# Binder variants against a bacterial DUF3703 protein

The target is a bacterial DUF3703 domain-containing protein.

Target sequence: MTRDLAQAVVAEEMTAFDLARAAGETANAWRALERAHIVSQPFLALHLASDWAMLRYALQENDIKEAWGQCLRLALAPVGAIFGRLPVGNTGRSNVSAFLPMPIPRDLLARMNGKR

Starting minibinder: NNWEKLGSIATKIGKQLIKVAKLMEKLDKASDKKDKKKIKRQIKASLVILADLFKEYIVTVIKIEGPSDSEMALIKKFTGMN

Structure prediction before any mutation:
Amino acid sequence: MTRDLAQAVVAEEMTAFDLARAAGETANAWRALERAHIVSQPFLALHLASDWAMLRYALQENDIKEAWGQCLRLALAPVGAIFGRLPVGNTGRSNVSAFLPMPIPRDLLARMNGKR
Amino acid sequence: NNWEKLGSIATKIGKQLIKVAKLMEKLDKASDKKDKKKIKRQIKASLVILADLFKEYIVTVIKIEGPSDSEMALIKKFTGMN
């Protein structure tokens, strides 16, 4: 997956996030952030930004556990990038280990492989 | 320089992480509803401070890494930075 393709997918998911957040659709808002996180992981700046977006949204939702988990992920993200330990498919949520590989959603996987 | 700034921000982040960890332990030990609510407010206040410190940390990392204009625009959208 190229950086340009990752940026395009992230832009799409962030638009979906903004729409879902504005509509009060919390589950859809988190789904968009999770998908953006999956695509962002290979690119340190985007990865950190996606974790921060999750932290910000968790605070807006008054979800202390999620926000704390995101703080820990933000602290660990640079270490993971240096040592090449990026768990493919990880959603970035606090209820998931920061080191756990997860199945990538099929439509997202198709986009990551260069399909429209 | 940006490396010294990164170190300073990291120190502040570390202090707040320890503070939240202690408050989380305190929350686990609390039994009274009013005490739990007070501790949760203290945790949230510290988490808001951490959010600001992480934003500053990310900006400093970006300056060192040197992302493209298009990547910068996405990061600003993600984080709400100007």
């Amino acid at each position: 997956m190229t950086r340009d393709l990752a940026q395009a997918v992230v832009a799409e998911e962030m638009t979906a996030f903004d729409l879902a957040r504005a509509a009060g659709e919390t589950a859809n808002a988190w789904r968009a952030l999770e998908r953006a996180h999956i695509v962002s992981q290979p690119f340190l700046a985007l990865h950190l930004a996606s974790d921060w977006a999750m932290l910000r949204y968790a605070l807006q939702e008054n979800d202390i556990k999620e926000a704390w988990g995101q703080c820990l992920r933000l602290a660990l993200a640079p270490v993971g990038a240096i040592f090449g330990r990026l768990p493919v498919g990880n959603t970035g949520r606090s209820n998931v280990s920061a080191f756990l590989p997860m199945p990538i959603p099929r439509d997202l996987l198709a986009r990551m492989n260069g399909k429209r | 320089n940006n490396w010294e700034k990164l170190g300073s921000i990291a120190t502040k982040i570390g202090k707040q992480l320890i503070k939240v960890a202690k408050l989380m332990e305190k929350l686990d030990k609390a039994s009274d509803k009013k005490d739990k609510k007070k501790i949760k407010r203290q945790i949230k206040a510290s988490l808001v401070i951490l959010a600001d410190l992480f934003k500053e940390y990310i900006v400093t990392v970006i300056k060192i890494e040197g992302p493209s204009d298009s990547e910068m625009a996405l990061i600003k959208k993600f984080t709400g930075m100007n």

All structures and binding outcomes here are computed predictions, not measurements.

## 1. L47A and K55Y

In the binder's second helix, L47 nestles among target L59, I64, A67 and W68, while K55 rests on target W52. What happens with L47A and K55Y together?

The mutant ranks far lower than the start. Neither new residue holds a contact, and binder K40, I43 and K44 lose theirs with target I64 or N62. Losing a well-buried leucine is a likely cause, though the tyrosine may contribute.

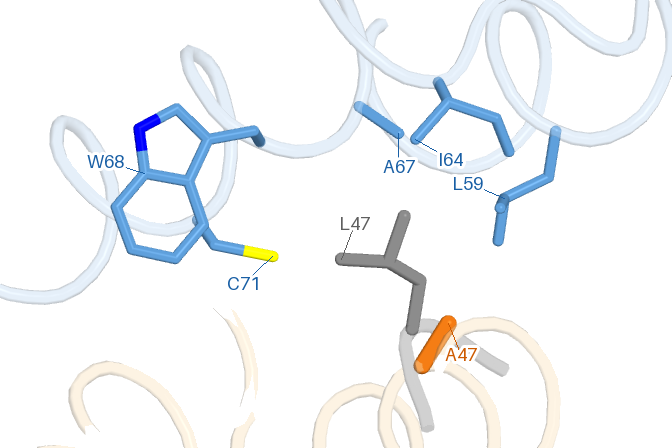
L47A is shown near target L59, I64, A67 and W68, with the old side chain gray, the new one orange and target residues blue. Dashes in these pictures mark polar contacts in a single prediction; the description keeps to bonds found in a majority of the models.

## 2. E71Q

Binder E71, in the third helix, forms a salt bridge with target R3 and touches Q7 and L46. How does the uncharged E71Q fare?

It ranks about level with the start and is not kept. Glutamine only grazes the target, suggesting that the salt bridge adds little.

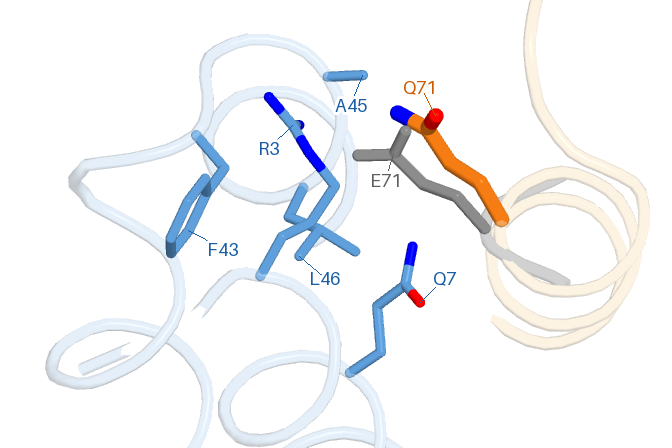
E71Q is shown with target R3, Q7 and L46.

## 3. M24I

In the first helix, binder M24 lies against target W68. What does the branched side chain of M24I do?

The prediction hardly moves, so methionine stays. Isoleucine also meets target W68 and appears to do the same hydrophobic job.

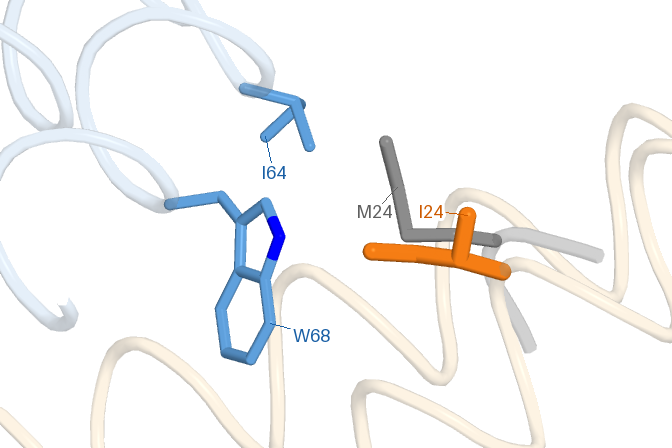
M24I appears beside target I64 and W68.

## 4. E65Y and K77Y

Binder E65 brushes target L44 and A45, and binder K77 brushes target T15 and D18. What follows from E65Y with K77Y?

The calculation strongly disfavors the pair. Binder Y77 hydrogen-bonds to target D18 and the M14 backbone, but binder Y65 finds no lasting partner and V61 leaves target L48. Disturbing the second helix may outweigh the new bonds.

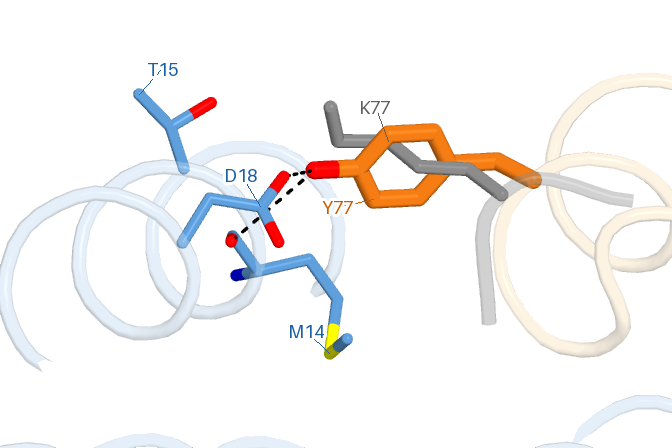
K77Y is drawn with target M14, T15 and D18.

## 5. F78M

F78, in the binder's third helix, sits against target V10, M14, A49, S50 and A53. How does F78M compare?

It comes out ahead in the prediction and becomes the running best. Methionine keeps all those partners except A53, and binder L74 now reaches target L46. A flexible chain probably fits this patch more easily than a rigid ring.

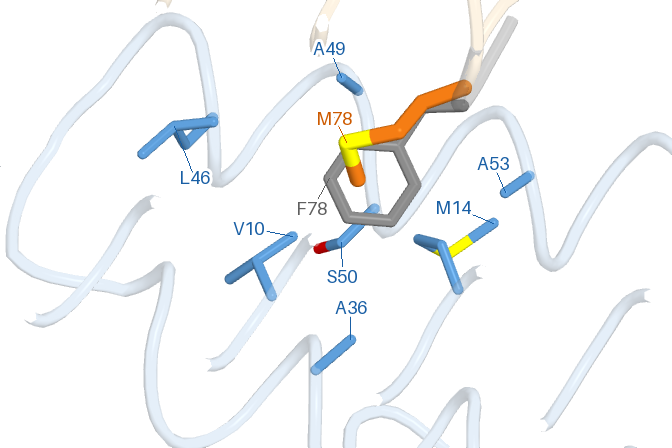
F78M is shown among target V10, M14, A49, S50 and A53.

## 6. K40E

Binder K40, in the second helix, touches target I64. Does reversing its charge with K40E matter?

The ranking is essentially unchanged, and lysine stays. Glutamate touches I64 too, so the contact probably depends on the side chain's carbons more than its charge.

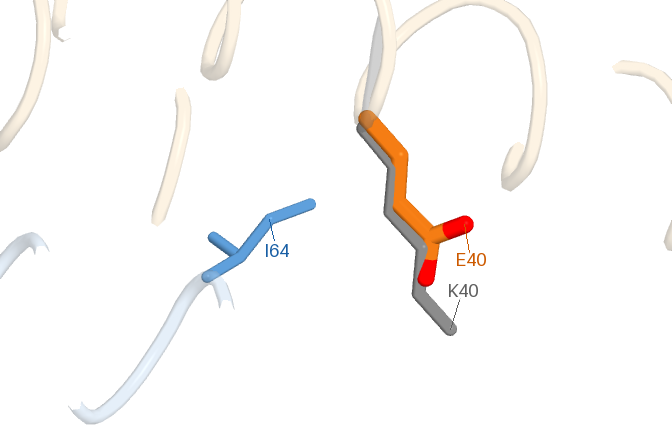
K40E appears next to target I64.

## 7. S68L and I75W

Binder loop residue S68 skims target Q7, while binder I75 rests on target A45 and A49. What is the effect of S68L with I75W?

This mutant falls far behind in the prediction. Binder L68 has no stable contact, W75 retains only target A49, and binder F54 and T79 lose target A75 and A49, respectively. Tryptophan may be too bulky here, although its effect is not isolated.

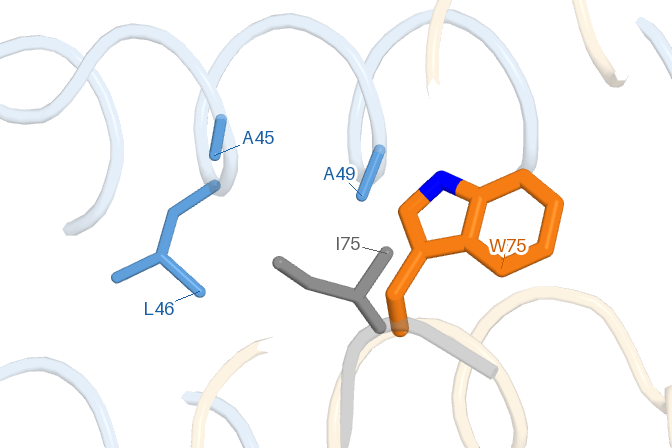
I75W is drawn with target A45, L46 and A49.

## 8. I75L and T79K

Binder I75 meets target A45 and A49, and a turn later binder T79 meets target A49 and W52. Where do I75L and T79K leave the design?

It roughly ties with the running best, which stays. Neither new residue keeps a contact, but binder L74, M78 and N82 gain target A49, W52 and R56, respectively. These gains may offset the losses, which extend to the second helix.

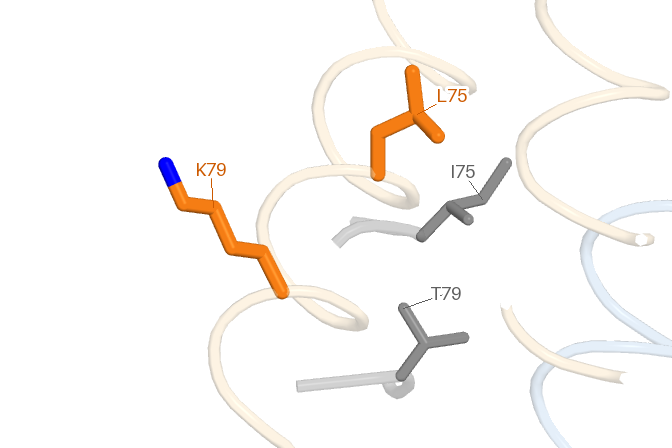
I75L and T79K are shown with the old binder overlaid on the new pose and no target residue near enough to draw.

## 9. F54I

Midway along the second helix, binder F54 covers target C71, L74 and A75. What does F54I bring?

The calculation shows no clear preference, so phenylalanine remains. Isoleucine keeps target C71 and L74 and trades A75 for W52, suggesting that a ring is not essential.

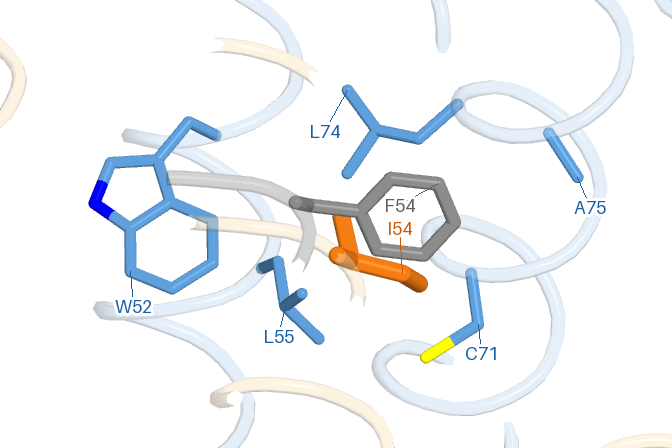
F54I appears with target W52, C71, L74 and A75.

## 10. L17Y

Binder L17, in the first helix, contacts target W68 and C71. How is the larger L17Y received?

It is predicted to diminish binding. Tyrosine adds target L72 and A75 and hydrogen-bonds to the C71 backbone, yet binder A21, L47 and F54 lose target W68, A67 and A75, respectively. The ring may gain its contacts by displacing its neighbors.

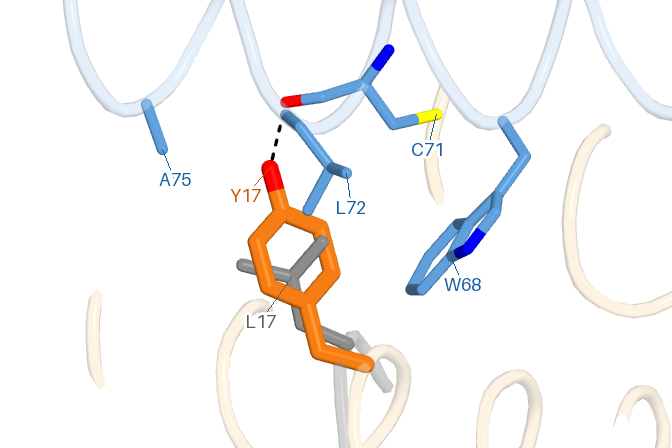
L17Y is shown against target W68, C71, L72 and A75.

## 11. I58N and V61M

In the second helix, binder I58 lies on target L48 and W52, and binder V61 on target L44 and L48. What comes of I58N with V61M?

The pair ranks far lower than the running best. Asparagine keeps only target L48, and methionine makes just glancing contact. A polar amide probably suits this greasy surface poorly, though either change could be responsible.

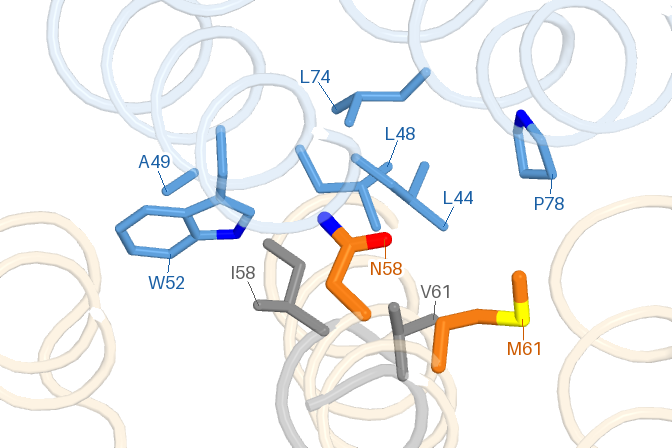
I58N and V61M are drawn near target L44, L48 and W52.

## 12. M24W and I62A

Binder M24 leans on target W68, while binder I62 only grazes target A45. How do M24W and I62A perform?

The calculation favors this mutant, making it the running best. Tryptophan spans target I64, K65 and W68, while alanine remains at the fringe of target A45. The broad ring is the likelier source of the gain, but neither change is tested alone.

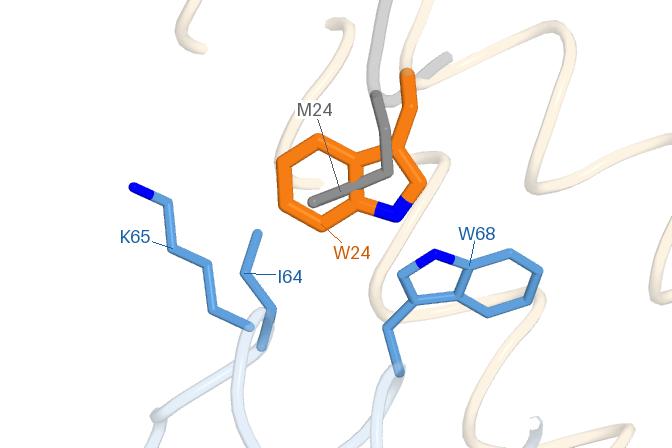
M24W appears with target I64, K65 and W68.

## 13. L50F and E65W

Binder L50 touches target C71, and binder E65 now hydrogen-bonds to the backbone of target A45. What results from L50F with E65W?

Predicted binding is sharply diminished. Phenylalanine adds target L55 and L74, but binder F54 loses target C71. Tryptophan gives up the hydrogen bond to lie on target L44. Crowding, the missing bond or both may explain the drop.

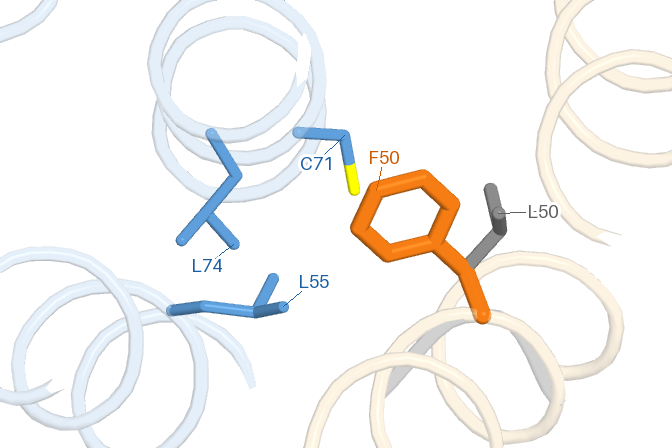
L50F is shown beside target L55, C71 and L74.

## 14. K44F

Binder K44 hydrogen-bonds to target N62 and touches I64. What difference does K44F make?

Very little in the ranking, so lysine is retained. Phenylalanine lies against target L59 and I64, and this hydrophobic contact may balance the lost bond.

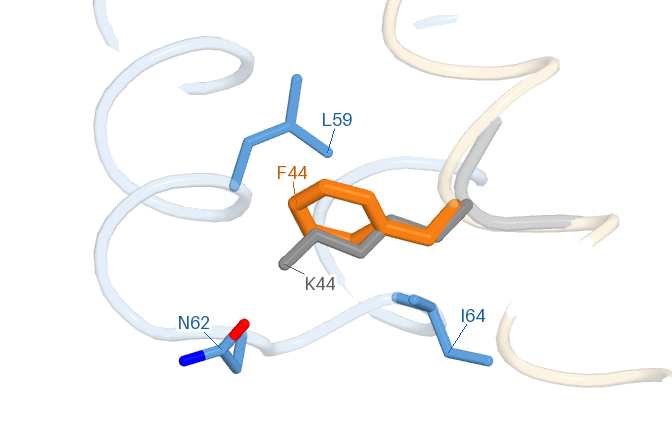
K44F is drawn with target L59, N62 and I64.

## 15. K55A and P67V

Binder K55 rests on target W52, while binder loop residue P67 has no lasting target contact. How does K55A with P67V fare?

The pair is predicted to boost binding and is carried forward. Alanine still meets target W52, valine brushes target R3, and binder I75 regains target A49. A smaller neighbor for W52 or a freer loop may help, but the contacts do not settle which.

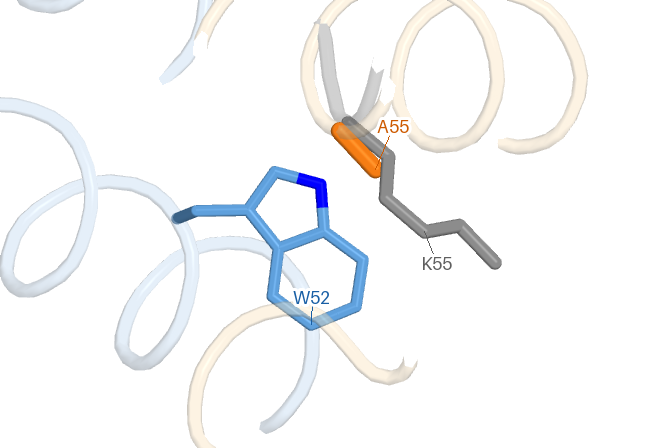
K55A appears beside target W52.

## 16. A51L

Binder A51 touches target L55, and its backbone hydrogen-bonds to target W52. What does enlarging it with A51L do?

The mutant ranks about the same and is not kept. Leucine preserves the bond and contacts target W52, L55, R56 and L59. Why this wider coverage brings no gain is unclear.

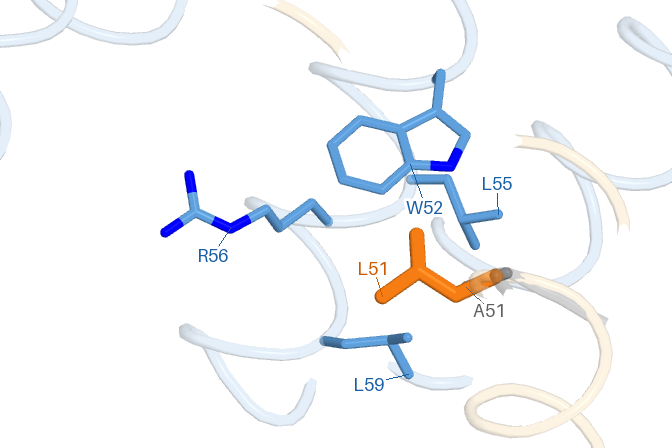
A51L is shown among target W52, L55, R56 and L59.

## The overall best

Mutant 15, carrying M24W, K55A, I62A, P67V and F78M, is the best design. It ranks far higher than the start, and its interface is predicted with confidence.

Final sequence: NNWEKLGSIATKIGKQLIKVAKLWEKLDKASDKKDKKKIKRQIKASLVILADLFAEYIVTVAKIEGVSDSEMALIKKMTGMN

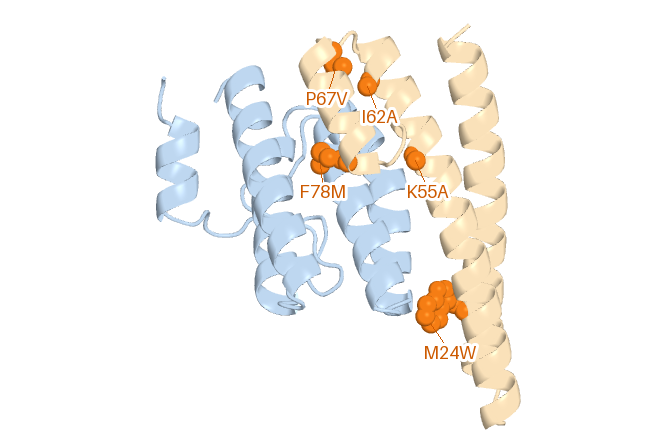
The final complex is shown with the target pale blue, the binder pale orange and side chains that differ from the start as orange spheres.

## What this target wants from a binder

The predictions favor a largely hydrophobic face across three helices. Binder L17, V20, A21, W24 and L47 surround target W68. Binder L50, F54, I58 and V61 continue the strip from target C71 to L48, while binder L74, I75, M78 and T79 cover the region around target V10 and A49.

The clearest preference is for flexible methionine over phenylalanine at binder position 78. Paired changes suggest, less firmly, a broad ring at 24, leucine at 47, a small residue at 55, branched hydrophobic chains at 58 and 61, and glutamate at 65, which in the final design bonds to target R3 and the A45 backbone. Binder positions 40, 44, 51, 54 and 71 tolerate the alternatives tried.

The calculation disfavors tyrosine at 17, along with paired mutants that shrink 47, make 58 polar or put rings at 50, 55, 65, 75 or 77. Extra contacts alone do not earn a higher rank, especially when neighboring residues lose theirs.